Interviewer: The binder covers a helical surface, mixing hydrophobic and charged side chains, on a hemerythrin-like domain-containing protein from a Desulfobulbaceae bacterium.

The target is: MNTISIHWTPDLAVGITEIDDQHRQLFSLLADFYTNLQKGAGRDVLAKMLEDLMTYAGQHFIAEEAYLKDHPDLAQHRQQHYSFIKQMNQFERDYLLGNISLSVDMVKYVTNWLQGHISDIDKEFFSSMQSKAE

The starting 72-residue minibinder is: DDSDYTEFMIKWLIRRLLRLIPRYVRAVRRRASNGDSDDESREEIRRLRRRIMMLLEMLAYFLAERRRERNQ

Backbone model:
């Protein structure tokens, strides 16, 4: 109950080193957030860590979109990115207003989104790009 | 929908910059006022500067995307 597994696994690799490293870093940032949440870290500490996670995610999304610049379904990929950052911004706003506690459920949501996004969308897009290059 | 994403990111990045730049300026002024050679203080300032530069680069990306979208 008190522990969820937040880690990148090799079956999530999309085959581009920069992107795979960034996916690993996103999981690392999320794991750090969860650890501090479990330790009872103060509200300001958690808010800062959430901001850092969202900022890195945005930087990562730019990198992915650049790799996929000529991909025919880039717009669909960008909508996945938009849905995530919009939801995370809502979590942050609710937290800063005192309306919601950051929780294990939020960590589970982000973990599941990240794993699902990488497994289904990123792998399909990057695999298609590799095939065309050959 | 792509213009919605682009506009959202521009606003989000501007809000982050508006929160971060005053913290950086205060950190720089505090160090200068104290005559401080503390390695921890210098590293904090370097981290804030790198973060601001990264956010500005991200903002430039989405401003260029907005220009392209408006020309379509």
């Amino acid at each position: 109950m008190n522990t969820i597994s937040i880690h990148w696994t090799p079956d999530l690799a999309v085959g581009i080193t920069e992107i795979d490293d960034q996916h690993r870093q996103l999981f690392s940032l999320l794991a750090d957030f969860y650890t501090n949440l479990q330790k009872g870290a103060g509200r300001d500490v958690l808010a800062k860590m959430l901001e850092d996670l969202m900022t890195y995610a945005g930087q990562h999304f730019i990198a992915e979109e650049a790799y996929l610049k000529d991909h025919p379904d880039l717009a669909q990929h960008r909508q996945q990115h938009y849905s995530f950052i919009k939801q995370m911004n809502q979590f942050e706003r609710d937290y800063l207003l005192g309306n919601i506690s950051l929780s294990v459920d939020m960590v589970k949501y982000v973990t599941n989104w990240l794993q699902g996004h990488i497994s289904d969308i990123d792998k399909e897009f990057f695999s298609s790009m590799q095939s065309k290059a050959e | 929908d792509d213009s919605d994403y682009t506009e959202f990111m521009i606003k989000w990045l501007i809000r982050r910059l508006l929160r971060l730049i005053p913290r950086y300026v205060r950190a720089v002024r505090r160090r200068a006022s104290n005559g401080d050679s503390d390695d921890e203080s210098r590293e904090e300032i370097r981290r804030l500067r790198r973060r601001i530069m990264m956010l500005l680069e991200m903002l430039a990306y989405f401003l260029a995307e907005r220009r392209r979208e408006r020309n379509q």

How do they meet?

Designer: Through two binder helices. Every structure and binding outcome here is computed rather than measured. I'll identify target residues as such; all others are the binder's.

Interviewer: Is Asp2His + Arg19Lys an upgrade over the start?

Designer: No, it's a predicted sideways move, so the start stays. His2 loses the salt bridge to target Arg78, and Lys19 a faint contact with target Glu92. Neither contact seems essential here.

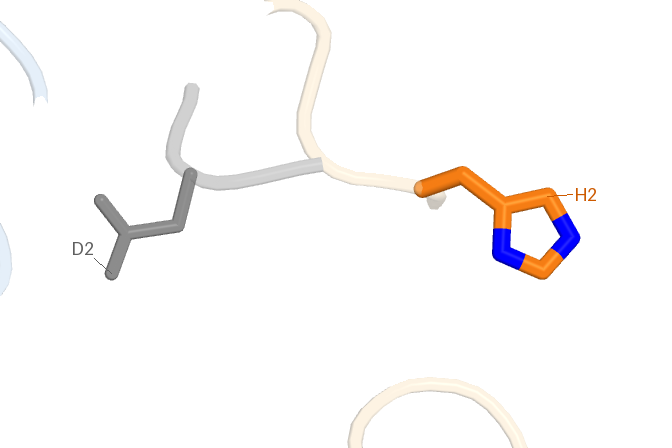
Asp2His, with the old binder overlaid on the new pose: old side chain gray, new orange, and no target residue (otherwise blue) close enough to draw. Dashes in these pictures mark polar contacts in a single prediction; the text counts only contacts that most of the models share.

Interviewer: Does Met58Phe + Tyr61Ala + Glu65Asp bring stronger binding?

Designer: No, predicted binding weakens. On helix 2, Phe58 loses target Gly58, Ala61 gives up target Ile62 and a hydrogen bond to target Glu65, and Asp65 no longer grazes target Arg78. Thinner packing may be responsible.

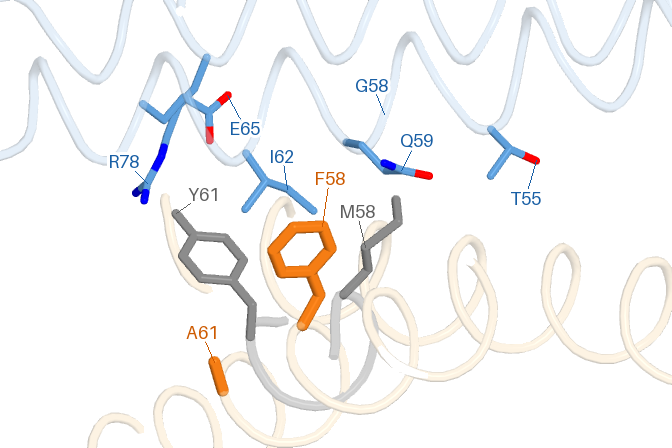
Met58Phe + Tyr61Ala, with target Gly58, Gln59, Ile62 and Glu65.

Interviewer: What happens with Asp1Ser + Arg23Tyr + Tyr61Ile?

Designer: Modelled binding is roughly unchanged. Ser1 keeps the backbone hydrogen bond to target Gln79, and Tyr23 removes a positive charge beside target Lys48. Ile61 loses the hydrogen bond but still meets target Ile62, suggesting packing is that position's more useful job.

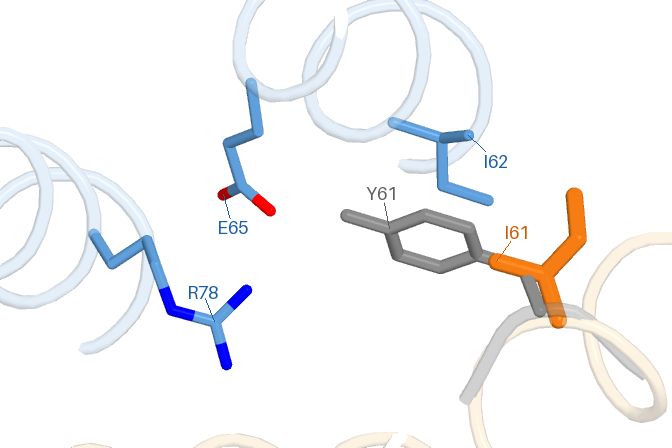
Tyr61Ile, with target Ile62, Glu65 and Arg78.

Interviewer: Say what Phe8Ile + Leu55Met does to the interaction.

Designer: It loosens the predicted interaction greatly. On helix 1, Phe8 spans target Tyr82, Ile85, Lys86 and Asn89; isoleucine misses target Ile85 and Asn89. Met55 settles against target Thr55, so losing the broad ring is the likelier cause.

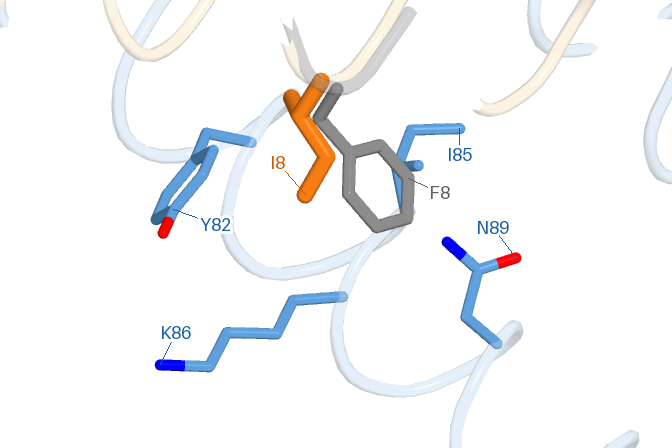
Phe8Ile, with target Tyr82, Ile85, Lys86 and Asn89.

Interviewer: What's the verdict on Leu13Val + Met54Thr?

Designer: Neutral, with computed binding about the same. Position 13 has no lasting target contact either way, and threonine rests on target Gln59 as methionine does. Arg16 loses its bridge to target Glu51 without evident cost.

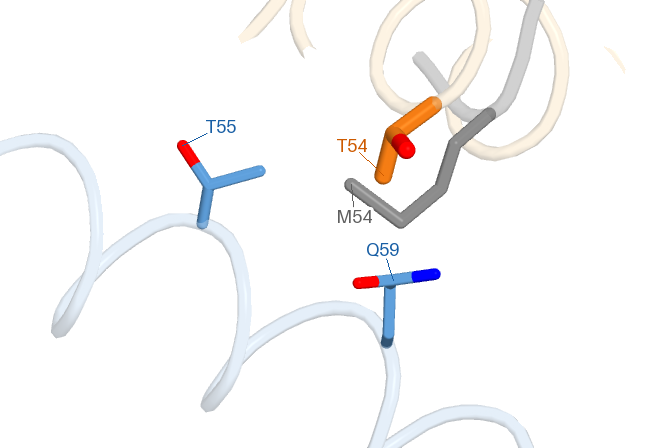
Met54Thr, with target Thr55 and Gln59.

Interviewer: Choose one label for Met58Ala + Phe62Trp: beneficial, detrimental or neutral.

Designer: Detrimental, by a large predicted margin. Met58 lies across target Gly58, Gln59 and Ile62, while alanine only brushes the last. Position 62 trades target Ile62 for target Arg78. Together they probably uncover a hydrophobic patch.

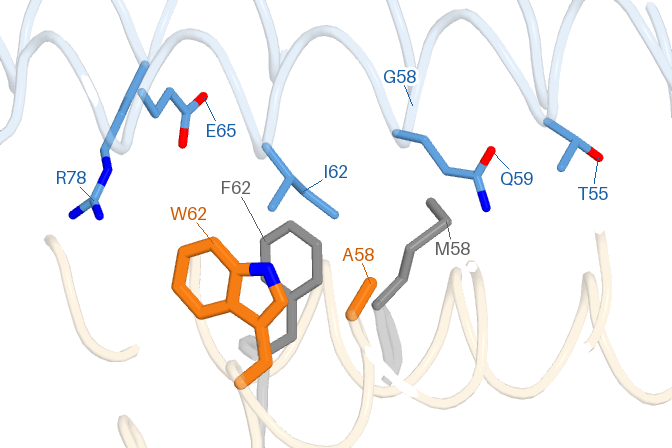
Met58Ala + Phe62Trp, with target Gly58, Gln59, Ile62 and Arg78.

Interviewer: Is Asp1Gln + Asp4Leu an upgrade?

Designer: No, it's predicted to be level. The hydrogen bond to target Gln79 uses backbone and survives the swap, while Leu4 leans on target Tyr82 just as aspartate does.

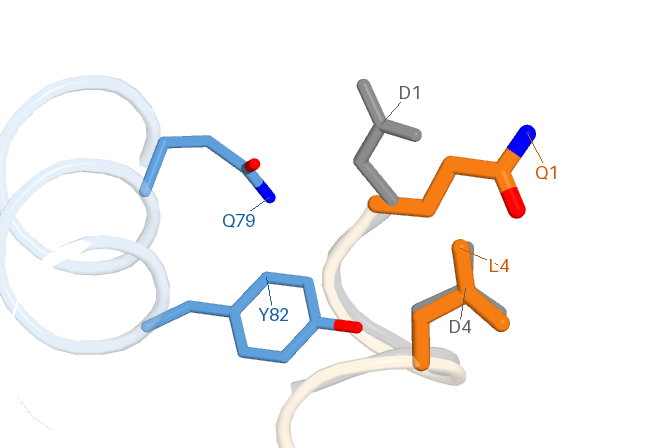
Asp1Gln + Asp4Leu, with target Gln79 and Tyr82.

Interviewer: Does Phe8Ala + Met54Arg strengthen binding?

Designer: No, expected binding is far weaker. The mutant can't be placed reliably, so its contacts are unknown. Removing the ring that covers target Tyr82 and Ile85 fits the earlier Phe8Ile result, though arginine replacing the methionine on target Gln59 may contribute.

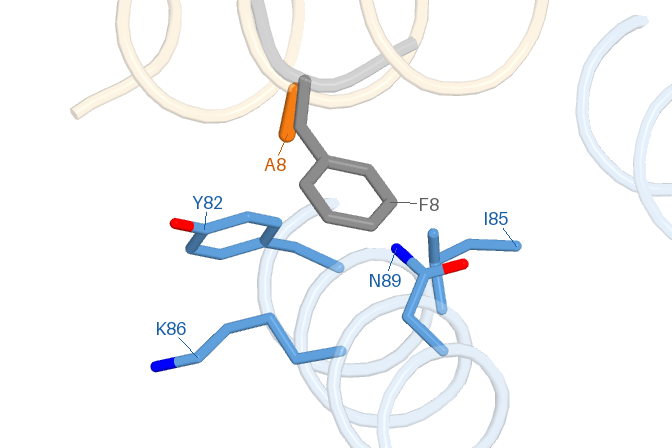
Phe8Ala, with target Tyr82, Ile85, Lys86 and Asn89.

Interviewer: What happens if we go with Tyr5Gln + Leu55Met + Phe62Tyr?

Designer: Predicted binding gets much weaker. Tyr5 hydrogen-bonds to target Glu65 and nestles among target Arg78, His81 and Tyr82. Glutamine keeps only the last, adding a hydrogen bond to target Gln79. Met55 gains packing on target Thr55, while Tyr62 nearly leaves target Ile62. Losing Tyr5 plausibly hurts, but both mutants carrying Leu55Met fare badly, so the blame is uncertain.

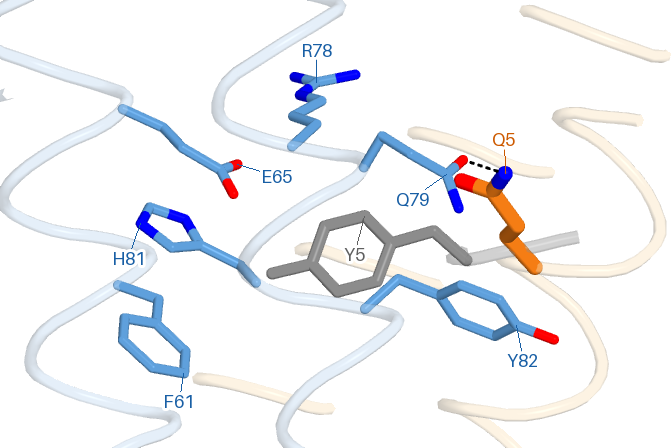
Tyr5Gln, with target Glu65, Arg78, Gln79, His81 and Tyr82.

Interviewer: Say what Arg16Met + Arg19Lys does.

Designer: Nothing notable; the modelled interaction holds. Met16 still touches target Glu51 but cannot form arginine's salt bridges to target Glu51 and Glu92. Lys19 takes them over, suggesting the positive charge can come from either helical turn.

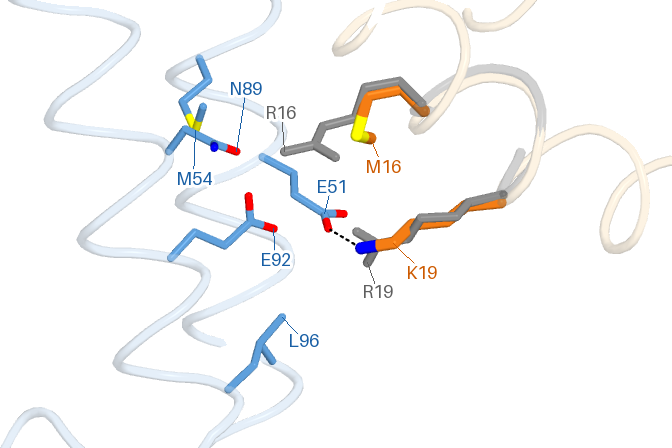
Arg16Met + Arg19Lys, with target Glu51 and Glu92.

Interviewer: What's the verdict on Asp1Asn + Leu48Glu + Met54Thr?

Designer: Favourable: predicted binding improves, and this replaces the start as the best design so far. Asn1 keeps the backbone bond, Thr54 meets target Thr55 as well as target Gln59, and Glu48, unlike leucine, just reaches target Lys48. Arg23 replaces Arg16 in bridging to target Glu51, and Tyr61 loses its hydrogen bond. Earlier mutants with Met54Thr or changes at position 1 come out level, so charge pairing by Glu48 is a plausible but unisolated cause.

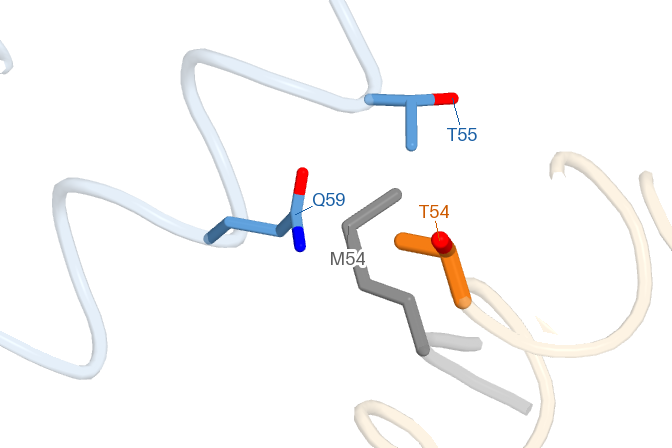
Met54Thr, with target Thr55 and Gln59.

Interviewer: Is Glu44Lys + Leu55Val beneficial, detrimental or neutral on top of that?

Designer: Beneficial in the predictions, making it the best design so far. Lys44 loses glutamate's salt bridge to target Lys48, and Val55 only skims target Thr55, like leucine. Those contacts don't explain the gain. It may be indirect: Arg16 regains its bridge to target Glu51, and Glu48 now pairs with target Lys48.

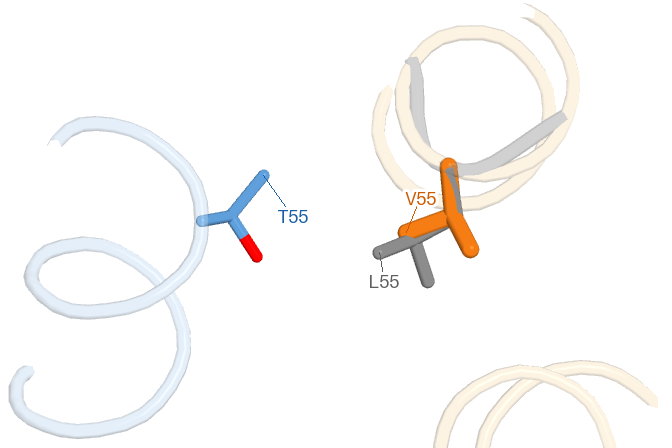
Leu55Val, with target Thr55.

Interviewer: Is Trp12Phe + Arg19His an upgrade over that design?

Designer: No, it's a computed sideways move and isn't kept. Phe12 loses target Ile85 but holds target Met54 and Asn89, so a smaller ring seems adequate. His19 drops the bridges Arg19 now makes to target Glu51 and Glu92, while Arg16 keeps only its bridge to the latter.

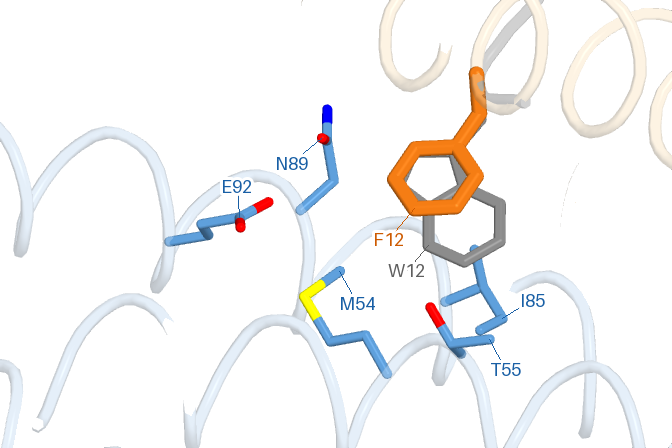
Trp12Phe, with target Met54, Ile85 and Asn89.

Interviewer: Does Arg19His + Arg23Tyr + Arg31Ala bring stronger binding?

Designer: No, modelled binding weakens. His19 swaps its salt bridges for a hydrogen bond to target Glu51, Tyr23 loses the bridge to that residue, and Arg16 loses target Glu92. Position 31 stays off the interface. Arg19His and Arg23Tyr each appear in level mutants, so the likely problem is removing both charges together.

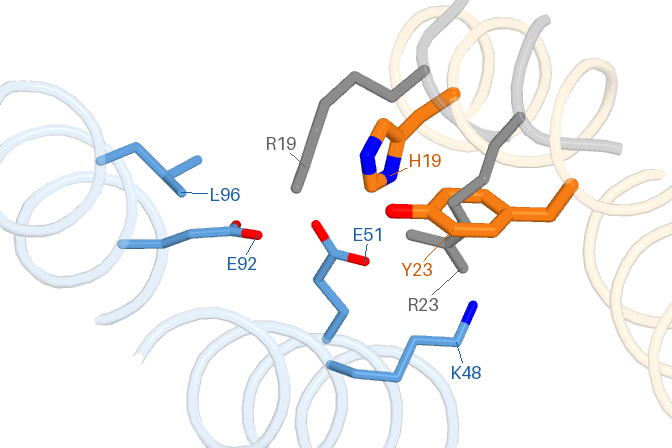
Arg19His + Arg23Tyr, with target Lys48, Glu51, Glu92 and Leu96.

Interviewer: What happens with Asp2Met + Arg16Ile + Phe62Leu?

Designer: Expected binding gets far weaker, and no trustworthy arrangement emerges. The mutations remove side chains that bridge to target Arg78, Glu51 and Glu92, plus a ring on target Ile62. Positions 2 and 16 tolerate other changes, which points tentatively to Phe62 or the combined loss.

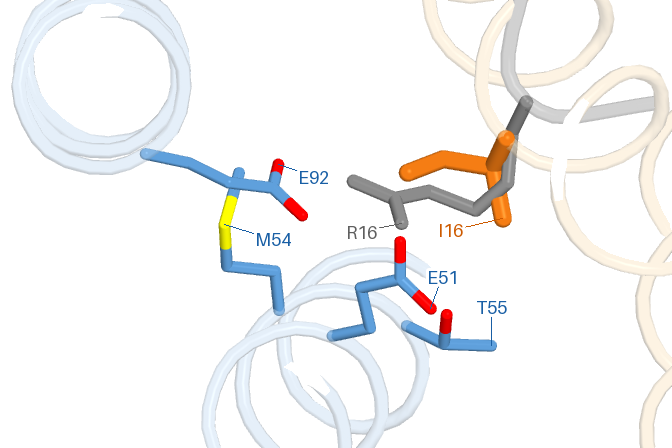
Arg16Ile, with target Glu51, Met54, Thr55 and Glu92.

Interviewer: Say what Arg16Pro + Arg23Leu does to the interaction.

Designer: It loosens the predicted interaction severely, and the binder sits differently. Both arginines' salt bridges vanish, Pro16 lands on target Ile62, and Leu23 finds no stable partner. Proline probably disrupts helix 1, compounding the lost charge.

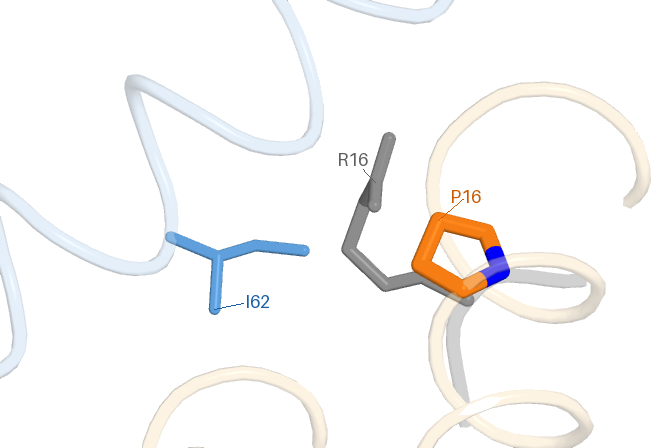
Arg16Pro, with target Ile62 and the old binder overlaid on the new pose.

Interviewer: Which design is best overall?

Designer: The one carrying Asp1Asn + Glu44Lys + Leu48Glu + Met54Thr + Leu55Val. It is predicted to bind better than the start, with a confidently modelled interface.

Its sequence is: NDSDYTEFMIKWLIRRLLRLIPRYVRAVRRRASNGDSDDESREKIRRERRRIMTVLEMLAYFLAERRRERNQ

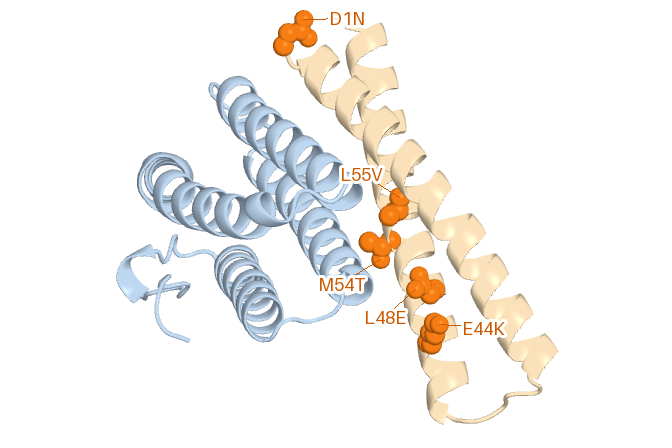
The whole final complex, target pale blue and binder pale orange, with side chains that differ from the start as orange spheres.

Interviewer: What does this target want from a binder?

Designer: The predictions favour aromatic rings at Tyr5 and Phe8, against the target helix bearing Tyr82 and Ile85, and hydrophobic cover for target Ile62 from Met58, Phe62 and tyrosine or isoleucine at 61. Position 12 accepts tryptophan or phenylalanine, and positions 1 and 4 are tolerant.

They also favour several positive charges among positions 16, 19 and 23, facing target Glu51 and Glu92, and an acidic Glu48 near target Lys48, alongside the compact Thr54 and Val55. They disfavour shrinking the side chains at 5, 8 or 58, replacing Phe62, stripping several of those positive charges, and proline within helix 1. Since the mutations come in groups, each single-position preference remains an inference.